Side chains at the interface of a minibinder and a TetR family regulator

The target is a Streptomyces protein containing a TetR family transcriptional regulator C-terminal domain, and the sequence used may represent just one domain of it. The site is mostly helical, with some loop residues, and mixes aromatic and aliphatic side chains with polar and charged ones.

Target sequence: MDSFAALHQWADSYIASQDMLRGGCTFGSLAAEVVKAEPSHRDAVADGFERWQALFRRGLSKMRERGELRPEADPAALAHLLTAAFQGGALLDQAAEDSTPLRDALYGALAYIESLAVEG

The starting design is a 78-residue minibinder that meets this site with its first and second helices.

Starting sequence: SRELYRKLVRYFRNVEAVARKTERKIKAKPTKAAKDYLEILLVMLINGFPLIKLVAGPSDKEEVESLEKVIEELEKSL

Backbone model:
Amino acid sequence: MDSFAALHQWADSYIASQDMLRGGCTFGSLAAEVVKAEPSHRDAVADGFERWQALFRRGLSKMRERGELRPEADPAALAHLLTAAFQGGALLDQAAEDSTPLRDALYGALAYIESLAVEG
Amino acid sequence: SRELYRKLVRYFRNVEAVARKTERKIKAKPTKAAKDYLEILLVMLINGFPLIKLVAGPSDKEEVESLEKVIEELEKSL
């Protein structure tokens, strides 16, 4: 996912999938339970979050390399933001049984990323 | 715990269902958007699977093996 369009398409697909996902817990909430039960499992949880962050970070790094993001854009920080938005948004979606909180979180994160676009 | 194991498997199965739906879309009409989405869904499964293995008991061996096979099958769709 290495363009603004690709990020938006992913976000819309994930929002549309909530009818199928909402019946279960989020990865983040389950990860917290795993670590609480056995703290030595923290590395497996951290690896899981890093896999998502690396996927976003790689795409955002390519966008900056191509001059689509300002040089001061930080792909690692933006990947943290996207990961937090989709995990936290999914949790709120599950609590509300409604996708509005997830949509607001994802679109807010994407709007911030787009604010770092190189203006033509 | 037994409850934690079941929650983790339910998470995996829900994500698997979305991944299979996306895989069918790719087979009908391959698009970059659908392949990008399947890649993220696959990461969600790969993230859950090690946690399932950590909390599984001996009686869960066949189910755990079936989950690993799901990941392998979906990787071939990318």

All structures here are computed, and every binding outcome is judged from those models rather than measured. Each mutant is made from the best design so far and compared with it, and every replacement is in the binder.

The first mutant, Ala17Arg, leaves predicted affinity about the same. Alanine at this first-helix position only grazes target Met20, and arginine does no more. The position seems peripheral enough to accept a long, charged side chain, and the starting design is retained.

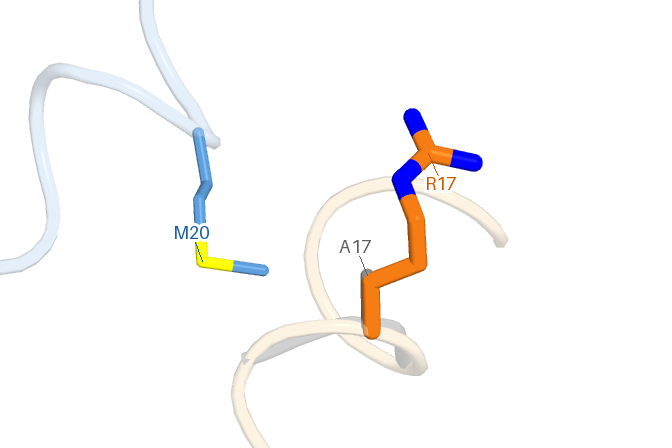
Ala17Arg beside target Met20, with the old side chain gray, the new one orange and target residues blue. Throughout, dashed lines are the polar contacts of just the one model drawn; the discussion ignores those that don't recur across predictions.

With Leu4Glu, predicted affinity decreases sharply. Leu4, in the first helix, rests against target Glu33 and Val34. Glutamate gives up that packing and brings a negative charge close to Glu33, so lost nonpolar contact and repulsion may both contribute.

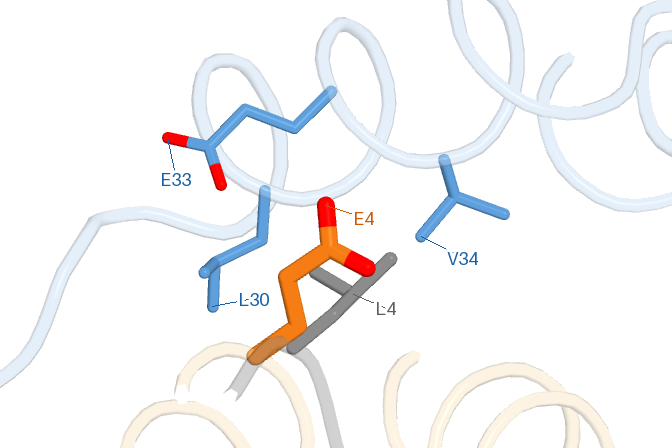
Leu4Glu with target Leu30, Glu33 and Val34.

Leu54Tyr causes a large decrease in predicted affinity. Leu54, in the second helix, lies against target His41. Tyrosine keeps that contact and reaches target Ala44, but binder Leu51 loses its hold on Ala44 and Val45. The ring appears to gain contact at its neighbor's expense.

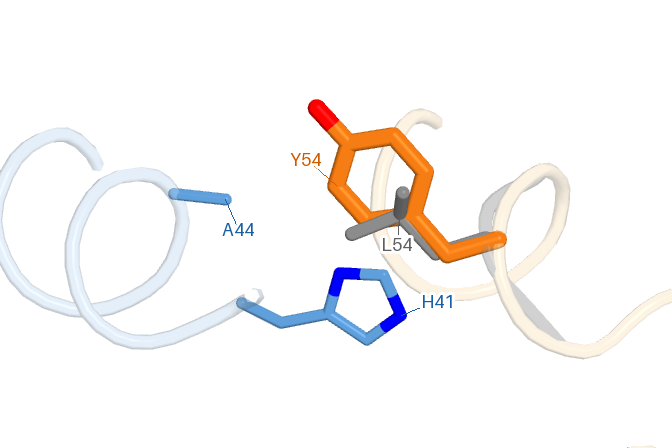
Leu54Tyr with target His41 and Ala44.

Predicted affinity decreases with Leu8Tyr. Both side chains at this first-helix position touch target Leu30, and tyrosine adds a hydrogen bond to its backbone. However, binder Leu4 separates from target Val34 and binder Leu51 from target Ala44, suggesting that the ring disturbs the surrounding fit.

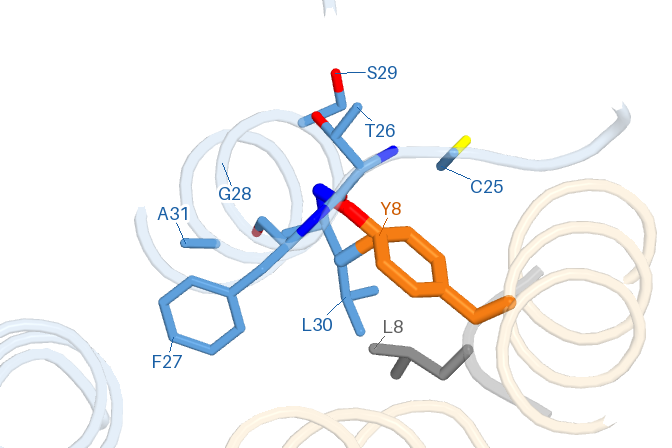
Leu8Tyr beside the target stretch from Cys25 to Ala31.

For Tyr37Glu, the decrease in predicted affinity is large. From the second helix, Tyr37 nestles against target Trp10, Ser13 and Tyr14, and forms hydrogen bonds to Ser17 and the backbone of Ser13. Glutamate keeps only the packing against Ser13. It probably cannot replace a side chain that offers both a broad ring and a well-placed hydroxyl.

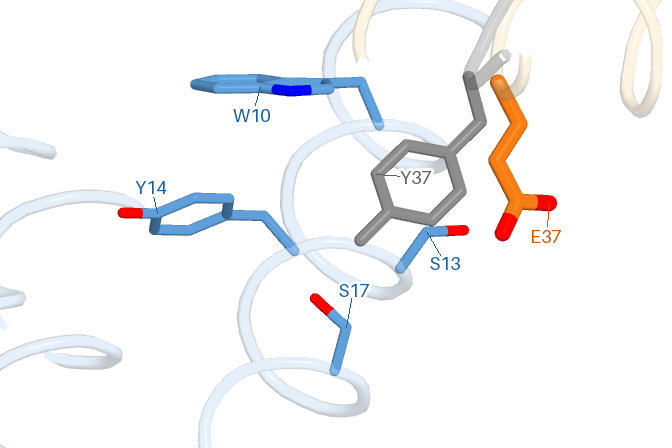
Tyr37Glu with target Trp10, Ser13, Tyr14 and Ser17.

Leu8Asp decreases predicted affinity steeply. Aspartate still touches target Leu30, but a short, charged side chain is a poor partner for leucine, and binder Leu51 loses target Ala44 and Val45. Taken with the tyrosine mutant, this suggests that position 8 prefers a nonpolar side chain of moderate size.

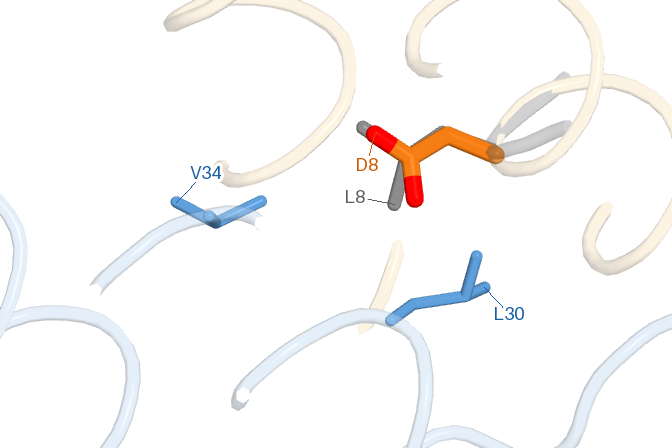
Leu8Asp with target Leu30 and Val34.

Leu51Lys also brings a large decrease in predicted affinity. Leu51, in the second helix, sits among target Phe27, Val34, Ala44 and Val45. The mutant cannot be placed reliably on the target, so its contacts are unknown. A plausible cause is the cost of burying a charge in such a hydrophobic pocket.

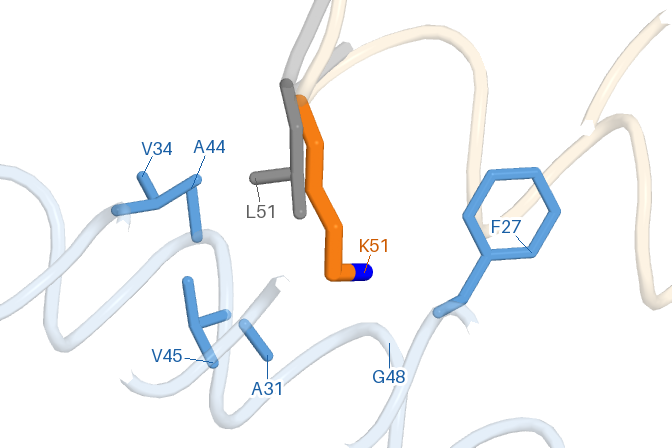
Leu51Lys with target Phe27, Ala31, Val34, Ala44, Val45 and Gly48.

With Leu4Lys, predicted affinity decreases greatly. A positive charge might seem suited to target Glu33, yet lysine leaves Glu33 and Val34 to lie against Leu30, and binder Lys7 loses its salt bridge to Glu33. Since both charges fare badly at position 4, leucine's nonpolar packing is probably what matters.

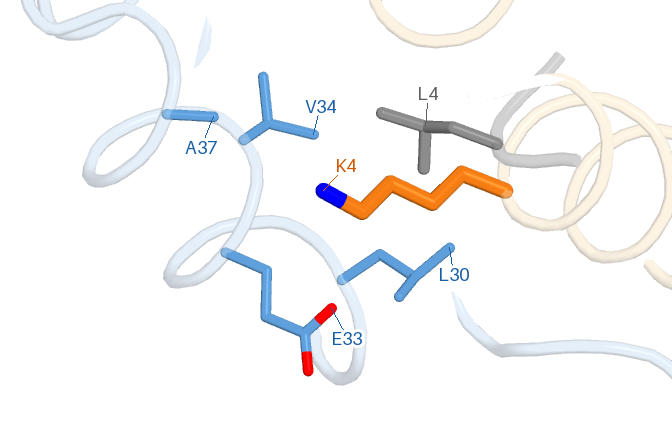
Leu4Lys with target Leu30, Glu33, Val34 and Ala37.

Gly48Phe gives a decrease in predicted affinity. The binder's Gly48, in the second helix, hardly reaches target Phe27, whereas phenylalanine contacts both Phe27 and Leu30. Binder Tyr11 loses those same partners, along with Thr26, and shifts toward Gly24 and Cys25. The new ring seems to compete for a surface that is already occupied.

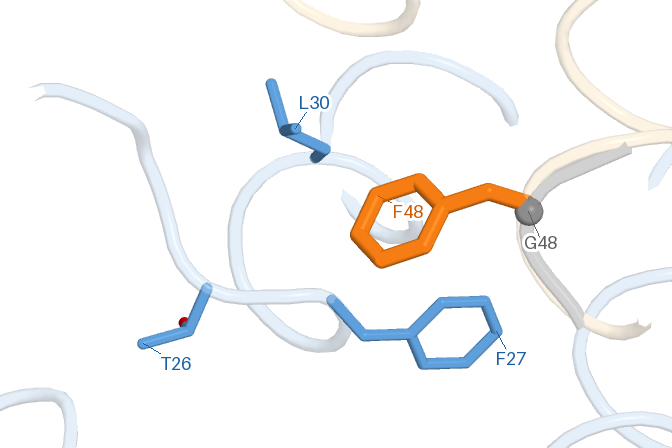
Gly48Phe with target Thr26, Phe27 and Leu30.

Predicted affinity decreases for Ile46Pro as well. Isoleucine leans on target Arg51, which proline only brushes. Farther away, binder Lys32 loses its salt bridge to target Asp2, and binder Asp36 parts from target Met1. Proline lacks a backbone amide hydrogen and may distort the second helix, which would explain these distant effects.

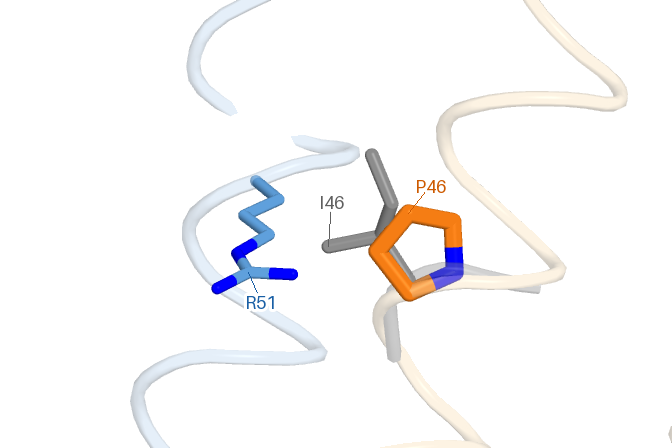
Ile46Pro beside target Arg51.

The mutant Val18Trp shows a marked decrease in predicted affinity. Val18, in the first helix, fits against target Ser17, Met20 and Leu21. Tryptophan keeps Ser17 and Met20 but loses Leu21, and binder Asn14 also leaves Leu21 for Met20 and Gly23. The indole is probably too large for this spot.

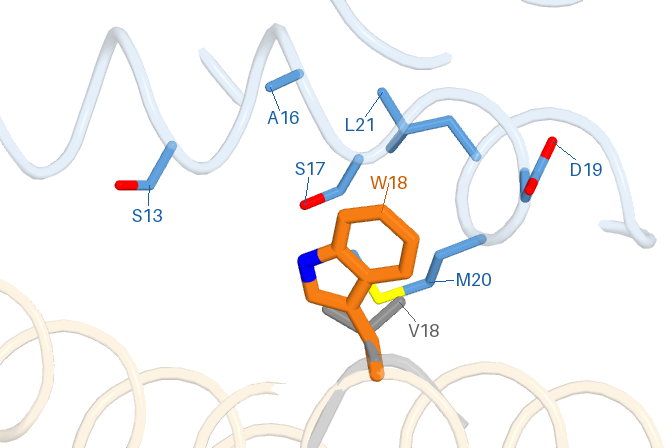
Val18Trp with target Ser13, Ala16, Ser17, Asp19, Met20 and Leu21.

Val43Phe decreases predicted affinity by a wide margin. Valine in the second helix contacts target Arg51 and Trp52, while phenylalanine lies against Trp10 and Leu55 instead. Binder Tyr11, Asn14 and Val18 each lose a contact too, as though the ring shifts the whole binder.

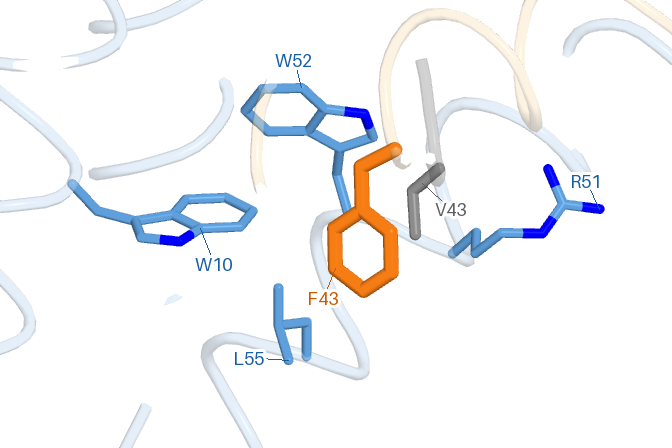
Val43Phe with target Trp10, Arg51, Trp52 and Leu55.

With Val43Tyr, predicted affinity decreases, though less severely. Tyrosine likewise abandons target Arg51 and Trp52 and settles on Leu55, which binder Glu39 no longer touches. Neither ring takes over valine's role, suggesting a need for a compact side chain. The contacts do not clearly explain why tyrosine costs less.

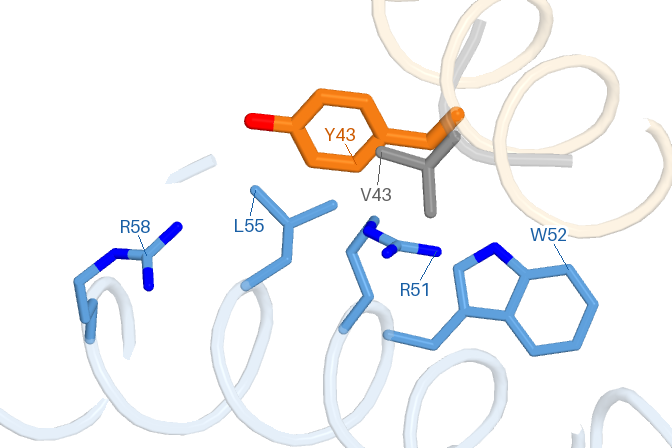
Val43Tyr with target Arg51, Trp52, Leu55 and Arg58.

Predicted affinity is essentially unchanged by Arg10Leu. Arginine, in the first helix, donates a hydrogen bond to the backbone of target Gly23, while leucine rests on Gly24 instead. Either way of meeting this loop seems adequate, and the starting design remains the best so far.

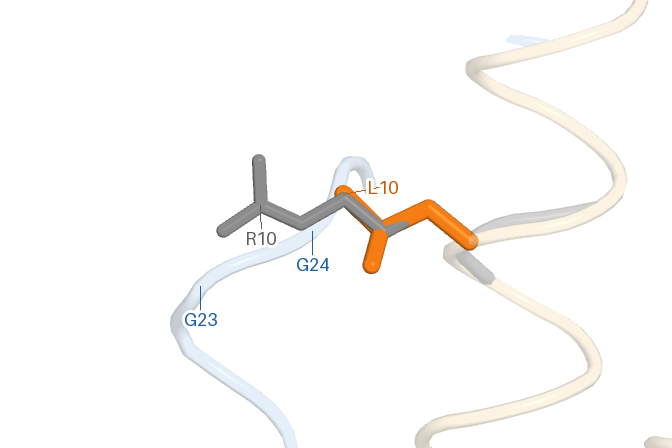
Arg10Leu with target Gly23 and Gly24.

Tyr37His produces a steep decrease in predicted affinity. Like glutamate, histidine retains only the packing against target Ser13, losing Trp10, Tyr14 and the hydrogen bonds. An aromatic ring alone is apparently insufficient without tyrosine's reach and hydroxyl.

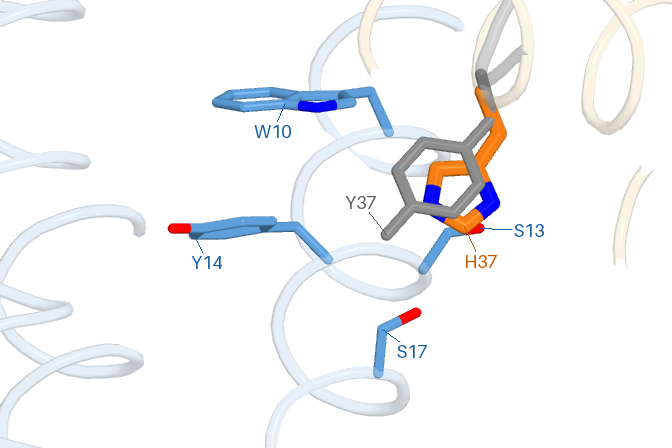
Tyr37His with target Trp10, Ser13, Tyr14 and Ser17.

With Ile40Ser, predicted affinity increases. Ile40, in the second helix, contacts target Met1, Trp10, Leu55 and Phe56. Serine keeps only Trp10, but forms a hydrogen bond with it. That bond, perhaps with relief of crowding, seems to outweigh the lost hydrophobic contact. This mutant becomes the best design so far.

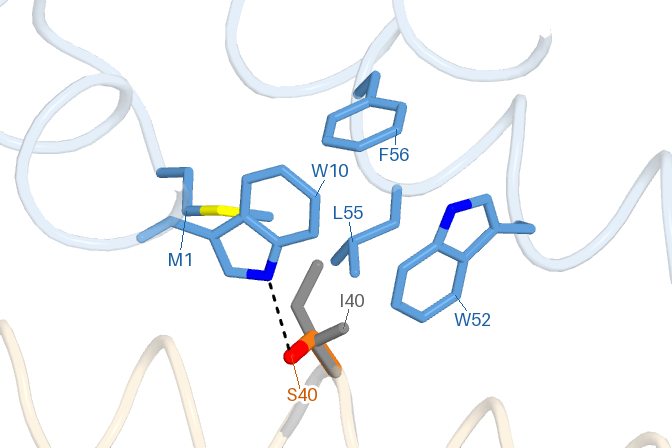
Ile40Ser with target Met1, Trp10, Trp52, Leu55 and Phe56.

Adding Met44Gly to that design increases predicted affinity again. Met44, one helical turn from Ser40, lies against target Tyr14, Trp52 and Phe86. Glycine scarcely touches Trp52, but the backbone of binder Ser40 now forms a hydrogen bond with that tryptophan. Removing the side chain may let the helix settle more closely, despite glycine's usual cost to helix stability. Ile40Ser + Met44Gly is carried forward.

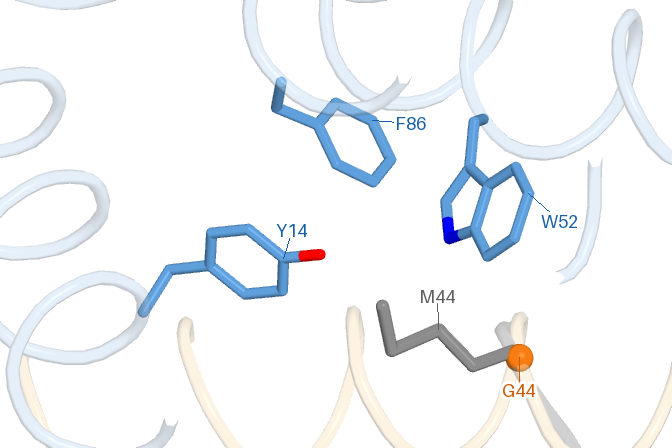
Met44Gly with target Tyr14, Trp52 and Phe86.

On this background, Tyr37Val decreases predicted affinity. Valine touches target Ser13 but loses Tyr14 and the hydrogen bonds to Ser13 and Ser17, and binder Ser40 no longer packs against target Trp10. A new salt bridge from binder Glu39 to target Arg58 does not appear to compensate, so tyrosine stays.

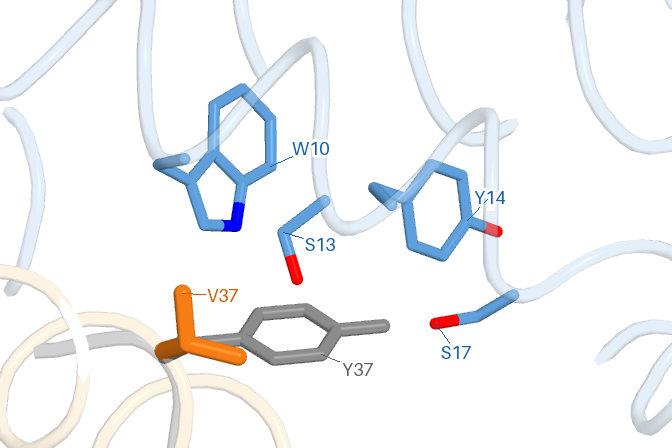
Tyr37Val with target Trp10, Ser13, Tyr14 and Ser17.

The best design overall is Ile40Ser + Met44Gly. Its predicted affinity shows a large increase over the start, and its interface is modelled with confidence.

Final sequence: SRELYRKLVRYFRNVEAVARKTERKIKAKPTKAAKDYLESLLVGLINGFPLIKLVAGPSDKEEVESLEKVIEELEKSL

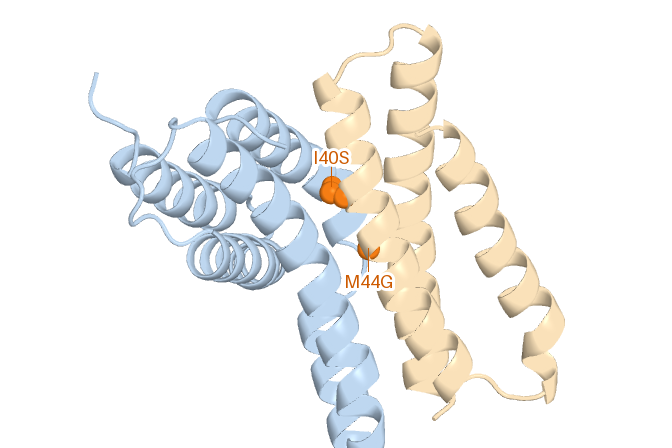
The final complex, with the target pale blue, the binder pale orange and side chains that differ from the start as orange spheres.

For this target, the predictions favor binder leucines at positions 4, 8, 51 and 54, covering target Phe27, Leu30, Val34, His41, Ala44 and Val45. They favor compact valines at 18, against target Ser17, Met20 and Leu21, and at 43, against Arg51 and Trp52. Binder position 37 is best served by tyrosine, which combines packing with hydrogen bonds to target Ser13 and Ser17. Binder Tyr11, Asn47 and the salt bridges from Lys7 and Lys32 also persist, though no mutant tests them directly.

Facing target Trp10 and Trp52, the predictions favor small residues that allow hydrogen bonding: serine at binder position 40 and, alongside it, glycine at 44. Positions 10 and 17 each tolerate the replacement tried. The changes to avoid are charges at 4, 8 and 51, proline at 46, loss of the tyrosine at 37, and bulky rings at 8, 18, 43, 48 and 54, where new contacts tend to displace existing ones.